Side-chain replacements in a minibinder against janus-B

The target is the sex-regulated protein janus-B of Drosophila melanogaster.

Target sequence: MKMFKSLRLLPHIVSPFQKCYSTDLISLVGVPRVKITKGQNRYLLVNIHTHGFTKYGRVIVRGADVDNHLAVFDSILEELEPEGICAKILGGGRILNEAENKKIKIYGTSRTFGGADHTRTRNILQAWTTYKDFKITVKQ

Starting minibinder sequence: MSAEEMIRQMIEALIEQIIALILIAATSGEESERNIERFWYYAYDFLRIRLQLRKYIRENPEARKYEKIVDILEEIFAILFRLFKRLSQ

Structure prediction before any mutation:
Amino acid sequence: MKMFKSLRLLPHIVSPFQKCYSTDLISLVGVPRVKITKGQNRYLLVNIHTHGFTKYGRVIVRGADVDNHLAVFDSILEELEPEGICAKILGGGRILNEAENKKIKIYGTSRTFGGADHTRTRNILQAWTTYKDFKITVKQ
Amino acid sequence: MSAEEMIRQMIEALIEQIIALILIAATSGEESERNIERFWYYAYDFLRIRLQLRKYIRENPEARKYEKIVDILEEIFAILFRLFKRLSQ
């Protein structure tokens, strides 16, 4: 009760239920499966969904050259909240994208969110048009 | 509302999410699917409020003295998140 009053005093913060239960299904299809940068990335593997229903979401890869995995999730929130899309974090790690050599290395964990299934990340990257010809390796 | 009072309310909201996450983790040994949904409800809310608080601090130089408190809450959140992932396997 009082927490919702505090949230209403911050006009950029709406009820969590309203943010997670958008009915705009078309937006989910338009979200790119892969966004990473050249060089060193901290990355998150994320399941995105609408209606608060996580069972039928899409798994996406998001990486950036940032100081921590919280900052990676911050950019995901900024991308997805205007579209009414919610995200469930599956885990994180690191991606070294040596684009000039057509090599990607996936490794490590997120101190905040724990480890991701890097094999799943590899499969997603390998299917992405930009990286289909890259040598993509996973370090255990 | 003053900047200091605004920040106090946002920090209080973060602490309330942390308490909820602790309670779910303490009782999560039995019912996994419902507890996963409840955990994600409060974890998502924590992350959203935390982002807004960080933005507010960045835009208000007088509020930068509260950065340590947010750092601590983020560390507590990280511990709870990793614990919950382990318990839900």
């Amino acid at each position: 009760m009082k927490m919702f009053k505090s949230l209403r005093l911050l006009p950029h913060i709406v009820s969590p239920f309203q943010k997670c239960y958008s009915t705009d299904l078309i937006s989910l299809v338009g979200v790119p499966r892969v966004k990473i940068t050249k060089g060193q990335n901290r990355y998150l593997l994320v399941n995105i969904h609408t209606h608060g229903f996580t069972k039928y979401g899409r798994v996406i890869v998001r990486g950036a050259d940032v100081d921590n995995h919280l900052a990676v999730f911050d950019s995901i929130l900024e991308e997805l909240e205007p579209e009414g899309i919610c995200a469930k974090i599956l885990g994180g790690g690191r991606i070294l994208n040596e684009a000039e050599n057509k090599k990607i290395k996936i490794y490590g964990t997120s101190r905040t969110f724990g480890g991701a299934d890097h094999t799943r990340t590899r499969n997603i990257l390998q299917a992405w048009t930009t990286y289909k010809d890259f040598k993509i390796t996973v370090k255990q | 509302m003053s900047a200091e009072e605004m920040i106090r309310q946002m920090i209080e909201a973060l602490i309330e999410q942390i308490i909820a996450l602790i309670l779910i983790a303490a009782t999560s040994g039995e019912e996994s699917e419902r507890n996963i949904e409840r955990f994600w409800y409060y974890a998502y809310d924590f992350l959203r409020i935390r982002l807004q608080l960080r933005k507010y601090i960045r835009e208000n130089p007088e509020a930068r003295k509260y950065e340590k408190i947010v750092d601590i809450l983020e560390e507590i959140f990280a511990i709870l998140f990793r614990l919950f992932k382990r318990l839900s396997q």

Every structure described here, and every gain, loss or absence of change, is a computed estimate rather than a measurement.

The first candidate carries Y41→V and R50→N in the binder's second helix. Y41 rests against target F17, while R50 lies on target L70 and forms a salt bridge with D74. The candidate ranks far lower than the starting design, which remains the incumbent. V41 still reaches F17, but N50 only grazes L70. A short, neutral amide cannot replace the charge pair with D74, which may explain the loss, although the two replacements are not separated.

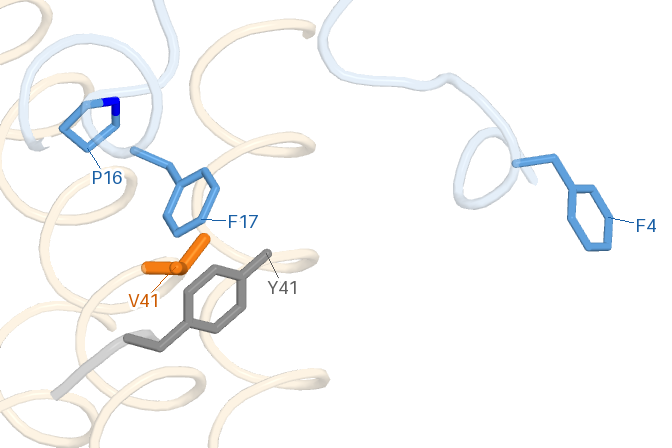
Y41→V beside target F4, P16 and F17, with the old side chain in gray, the new one in orange and target residues in blue. These views use one predicted model apiece and draw its polar contacts as dashes; the text follows the consensus of the predictions, so the two can differ.

The next candidate combines R50→H with F77→P and K85→F in the third helix. R50 pairs with target D74, F77 covers target T112 and F113, and K85 hydrogen bonds to the target backbone at L90, F113 and G115. The modelled interaction gets much weaker, and the binder cannot be placed reliably. Proline inside a helix is a plausible cause, as is the removal of two polar anchors.

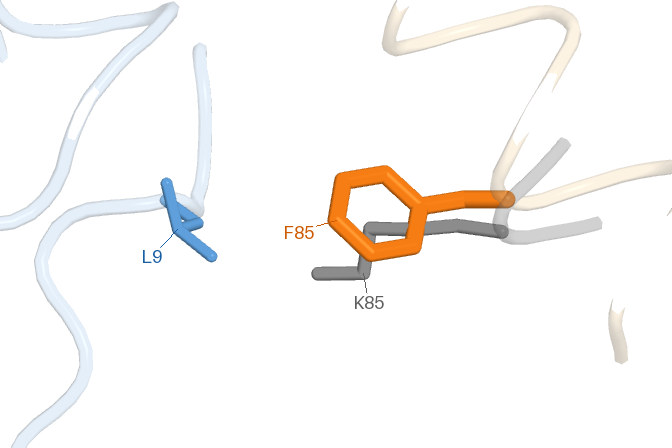
K85→F with target L9, the old binder superimposed on the new pose.

Q9→N, L47→Y and L51→E are tried together. Q9, in the first helix, has no stable partner; L47 sits against target F73 and F113, and L51 against target D74 and L77. This design ranks far lower and yields no dependable pose. Tyrosine may crowd the two phenylalanines, and glutamate would bring a negative charge to an already acidic target helix.

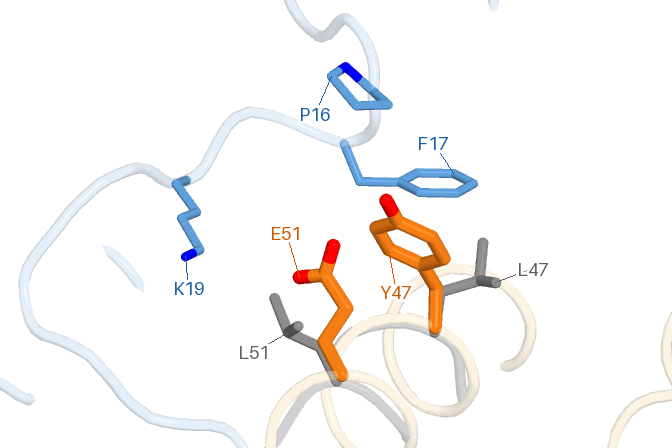
L47→Y and L51→E with target P16, F17 and K19, the old binder superimposed on the new pose.

Another candidate makes Y44→K, L51→A and F77→Y. On the target, Y44 contacts F73 and L77, L51 contacts D74 and L77, and F77 contacts T112 and F113. The result is a much weaker modelled interaction. In a shifted pose, K44 has no lasting contact, A51 only brushes the surface, and Y77 keeps T112 alone. Stripping nonpolar bulk from around target L77 probably contributes.

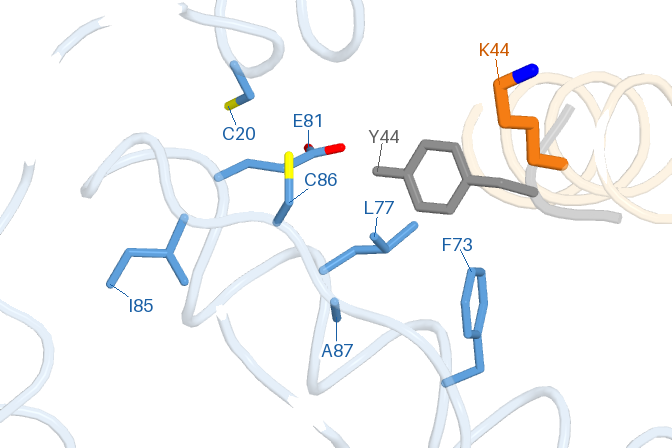
Y44→K with target F73, L77, C86 and A87.

Q52→K alters a second-helix residue that skims target H12 and I13, and the accompanying K85→Y replaces the lysine bonded to the target backbone at L90, F113 and G115. The pair ranks lower. The binder moves, and Y85 lies on target G114, keeping only the bond to G115, while K52 comes close to target R8. Repulsion between these two positive side chains could be part of the cost.

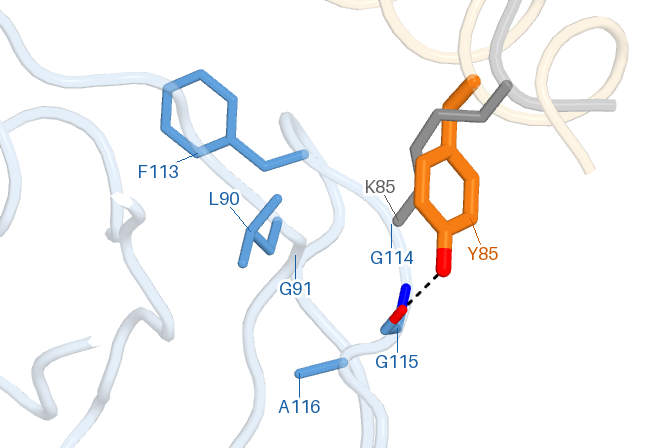
K85→Y with target L90, F113, G114 and G115.

W40→H and F81→H exchange two aromatic residues for histidine. W40, in the second helix, leans on the target strand at K88 and I89, and F81, in the third, meets target F113. The candidate ranks slightly higher and becomes the incumbent. H40 retains K88 and H81 retains F113. As the pose adjusts, binder Y44 gains target A87, and binder Y41 moves from target F17 to target H51. Smaller, polar rings may suit this partly polar surface, but the modest gain cannot be assigned to either.

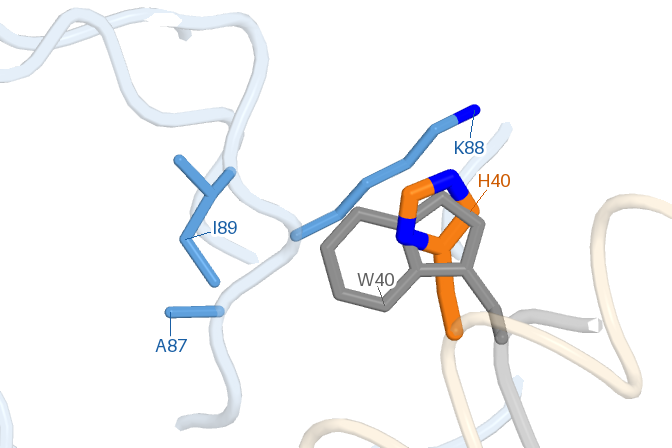
W40→H with target A87, K88 and I89.

With both histidines carried forward, D45→M and R50→K follow in the second helix. D45 lightly touches target Y21, and R50 still engages target L70 and D74. The ranking falls far below the incumbent's, with no trustworthy pose. Since lysine preserves the charge, arginine's reach and its broad hydrogen-bonding group may matter, although methionine could also be responsible.

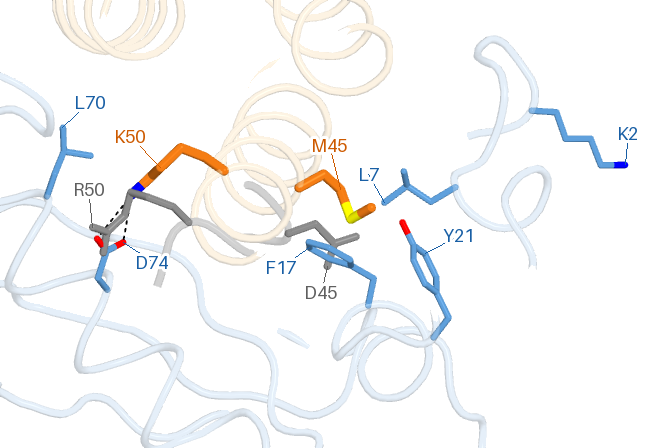
D45→M and R50→K with target F17, Y21, L70 and D74.

M6→L changes a first-helix residue lying against target F17, and R38→Y a second-helix residue with no regular partner. The modelled interaction weakens. L6 loses contact, while Y38 settles on target L7 and R8 and bonds to the R8 backbone. The repositioned binder touches more of the target's amino-terminal segment, but Y44 leaves target A87. The new contacts apparently do not repay the disturbance elsewhere.

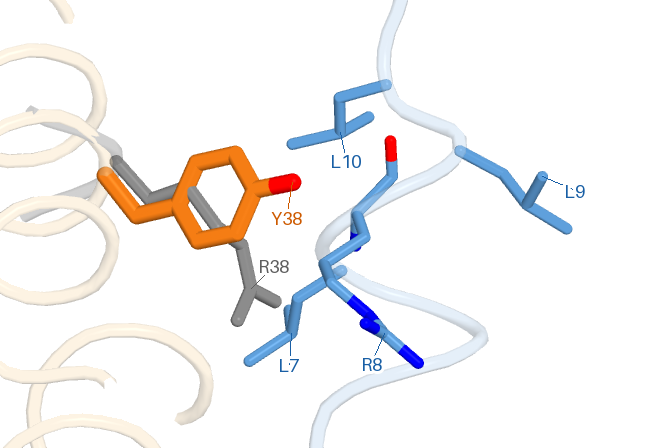
R38→Y with target L7, R8, L9 and L10.

Y42→H, R48→K and Q52→R all fall in the second helix. Y42 has no persistent contact, Q52 grazes target F17, and R48 bonds to the F17 backbone, lies along target L77 and pairs with target E81. This candidate ranks lower. H42 stays free, K48 keeps only L77, and R52 takes over the salt bridge to E81 in an altered pose. Moving that bridge one helical turn may seat the binder less well, though no single replacement can be blamed.

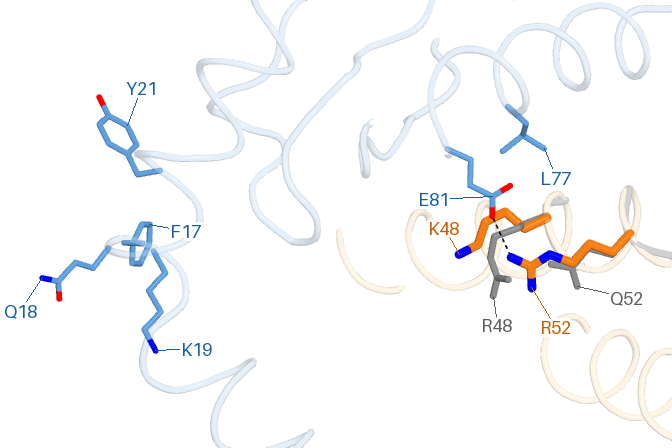
R48→K and Q52→R with target F17, L77 and E81.

A13→L, in the first helix, comes with K85→M. A13 skims target S15 and F17, whereas K85 touches target G114 and bonds to the backbone at L90 and G115. A weaker modelled interaction results. L13 meets target S6, M85 rests on L90 without the hydrogen bonds, and binder L51 slips off target L77. Either the lost bonds or a displacement caused by the larger leucine could account for this.

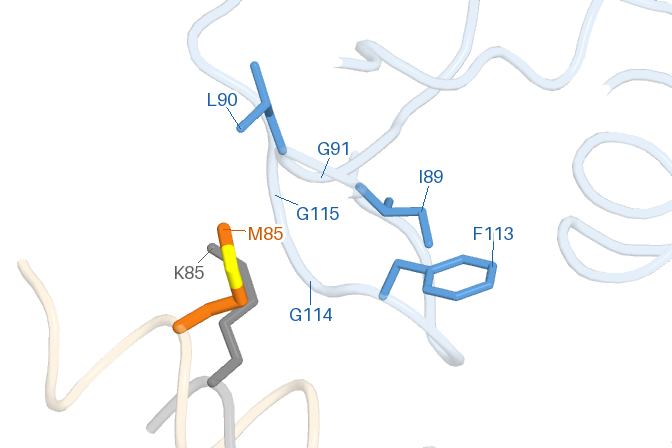
K85→M with target L90, G114 and G115.

The next candidate introduces E33→Q, N35→H and L51→H along the second helix. E33 forms a salt bridge with target K55, N35 has no stable contact, and L51 lies on target D74 and L77. It ranks far higher, and all three replacements pass into the incumbent. Binder H51 now fits against target D74, L77 and E78 and hydrogen bonds to both acids. With the shift in pose, binder E37 pairs with target K88 and H81 bonds to the backbone of target F113. Because Q33 and H35 make no lasting contact, H51 is the likeliest contributor, offering polar partners that leucine lacks, but it is not tested alone.

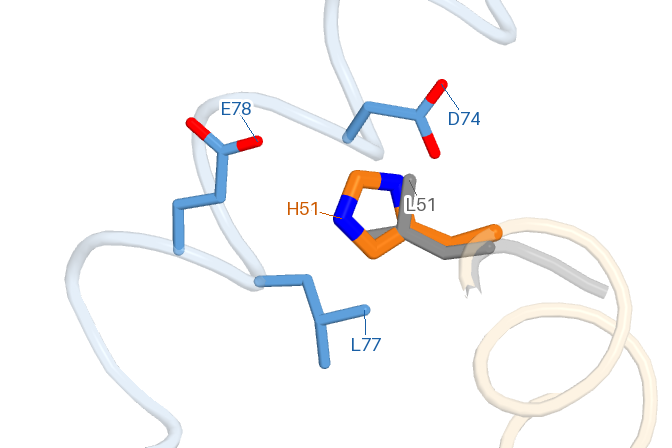
L51→H with target D74, L77 and E78.

On this new background come Y44→M, R50→W and A78→H. Y44 spans target F73, L77, C86 and A87, R50 holds target L70 and D74, and A78, in the third helix, sits against target T112. The modelled interaction becomes far weaker, and the pose is too uncertain to interpret. Losing the ring at 44, losing the charge at 50 and adding bulk at 78 are all credible causes.

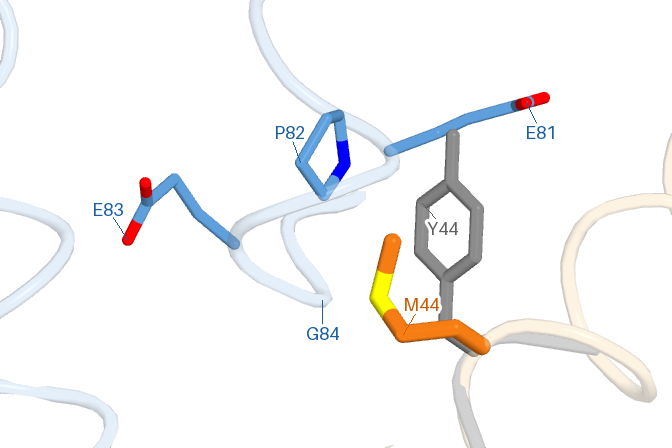
Y44→M with target E81, P82, E83 and G84, the old binder superimposed on the new pose.

I7→A and I18→T, at first-helix positions without steady contacts, are joined by K85→M, where the lysine bonds to the target backbone at L90 and G115. The design ranks slightly higher and succeeds the incumbent. A7 and T18 remain off the interface, M85 lies on L90, and binder H81 gains target I89. The contacts do not clearly explain this small gain. As K85→M also appears in a lower-ranking candidate, its value seems to depend on the pose or on the accompanying replacements.

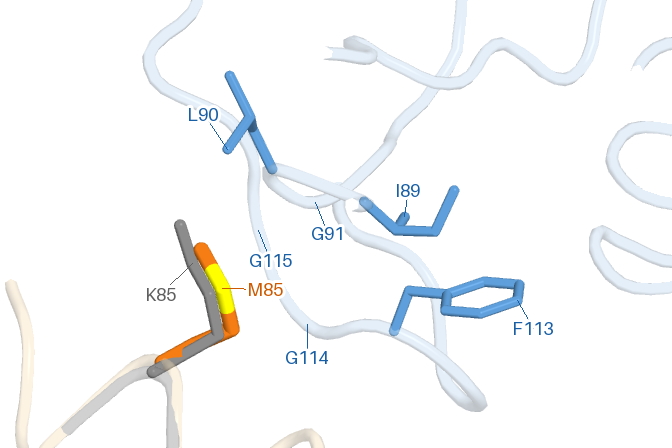
K85→M with target I89, L90, G91 and G115.

Y44→W enlarges the ring lying on target F73, L77, C86 and A87, while L47→V shortens the side chain against target F73 and F113. Together they rank lower. Both new residues keep the same partners, but binder H51 loses its hydrogen bond to target E78. The fit in this nonpolar region may therefore be sensitive to size, with small changes passed on to the neighbouring polar contacts.

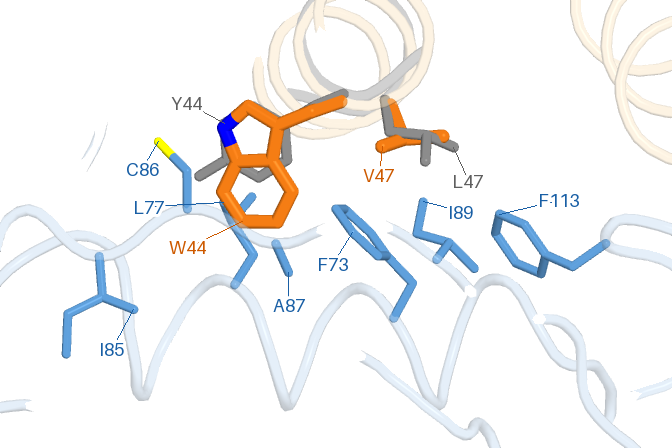
Y44→W and L47→V with target F73, L77, C86, A87 and F113.

H40→Y, H51→R and H81→Y revisit three binder histidines. H40 touches target K88, H51 bonds to target D74 and E78, and H81 contacts target I89 and F113, bonding to the latter's backbone. The modelled interaction gets weaker. Y40 keeps K88, Y81 moves its backbone bond to I89, and binder M85 leaves target L90. R51 makes salt bridges with target E78 and E81 but no hydrogen bond to D74, suggesting that added charge pairs need not make up for the histidines' fit.

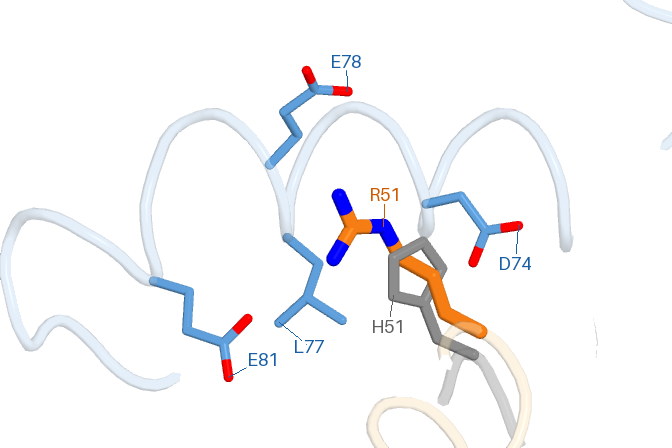
Binder H51→R with target D74, L77, E78 and E81.

Y44→L is then combined with E74→P and A78→Y in the third helix. Y44 occupies the patch around target F73 and A87, E74 touches target L70, and A78 touches target T112. The candidate ranks far lower, and no reliable placement emerges. Proline probably distorts the helix, tyrosine may not fit where alanine did, and leucine would cover less surface than the ring it replaces.

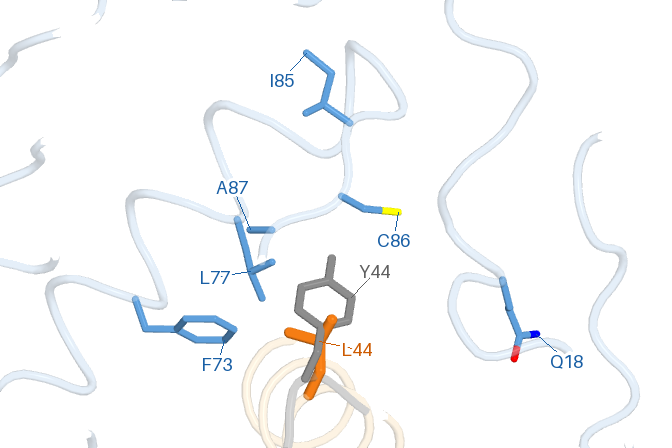
Y44→L with target F73, L77, C86 and A87.

Another candidate makes H40→F, H51→K and H81→F. The first of these histidines rests on target K88, the second bonds to target D74 and E78, and the third bonds to the backbone of target F113. It ranks below the incumbent. Each new side chain keeps the same neighbours, yet the hydrogen bonds from positions 51 and 81 disappear. Filling the space thus appears insufficient in this pose.

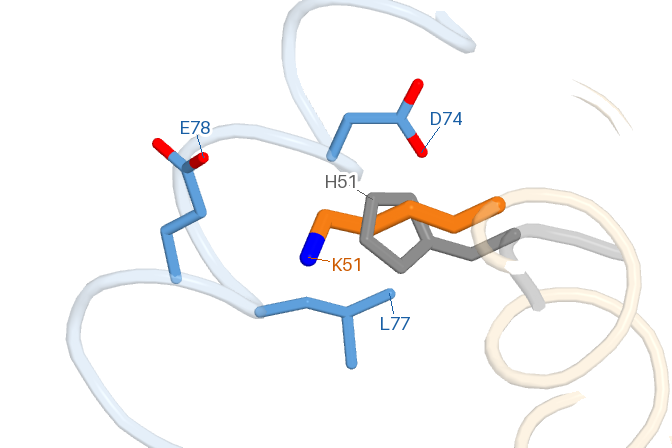
Binder H51→K with target D74, L77 and E78.

R48→K is paired with H81→Y. R48 lies along target L77 and E81, and H81 contacts target I89 and F113 with its backbone bond intact. The ranking is essentially unchanged, so the incumbent stays. K48 forms a salt bridge with E81, Y81 bonds to the I89 backbone, and binder Y44 gains bonds to target E81 and the I85 backbone. These may offset the loss of binder H51's bond to target E78 and of binder E75's bridge to target R111.

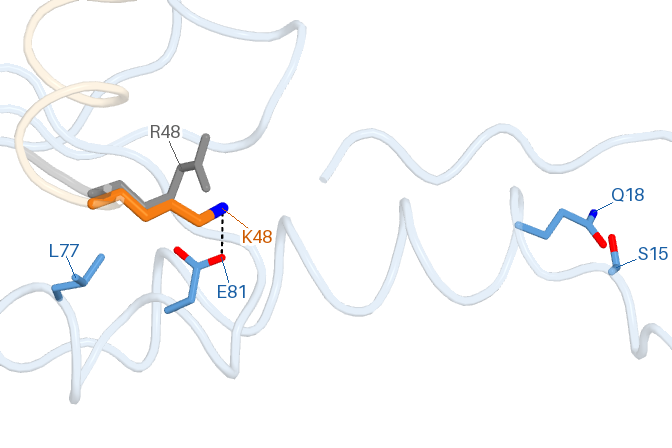
R48→K with target S15, Q18, L77 and E81.

The best design overall therefore carries I7→A, I18→T, E33→Q, N35→H, W40→H, L51→H, F81→H and K85→M. It ranks far higher than the starting design, and its interface is predicted with confidence.

Final sequence: MSAEEMARQMIEALIEQTIALILIAATSGEESQRHIERFHYYAYDFLRIRHQLRKYIRENPEARKYEKIVDILEEIFAILHRLFMRLSQ

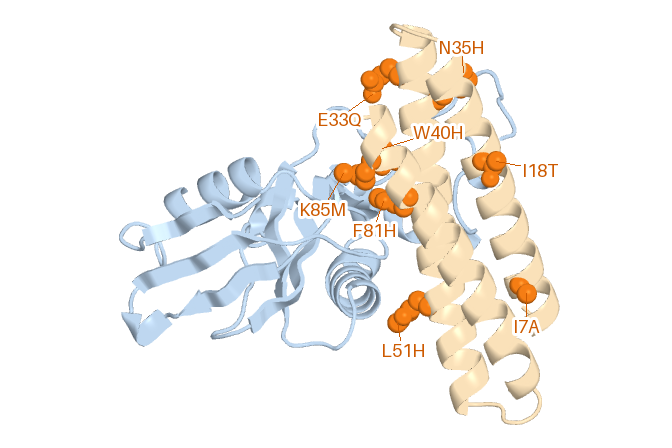
The whole final complex, with the target in pale blue, the binder in pale orange and side chains that differ from the start as orange spheres.

The predictions favor a binder whose second and third helices cover the target's helix from L70 to E81, its strand from C86 to L90 and its loop from R111 to F113. At the centre they favor nonpolar side chains of matched size: tyrosine at binder position 44 and leucine at 47 over target F73 and its neighbours, with phenylalanine at 77 and a small alanine at 78 against the loop. Along the acidic target helix, they favor arginine at 50 to pair with D74 and histidine at 51 to bond with D74 and E78. Every candidate that replaces Y44 or R50 ranks lower, although each also carries other replacements.

Beside the target strand, the preferred design has glutamate at binder position 37 and histidine at 40 facing K88, and a ring capable of a backbone hydrogen bond at 81. There is some latitude, since tyrosine at 81 with lysine at 48 ranks about equally, and methionine can serve at 85. The predictions argue against proline in the third helix, bulk at 78, an acidic or very small residue at 51, and contacts with the target's amino-terminal segment gained at the expense of the central patch.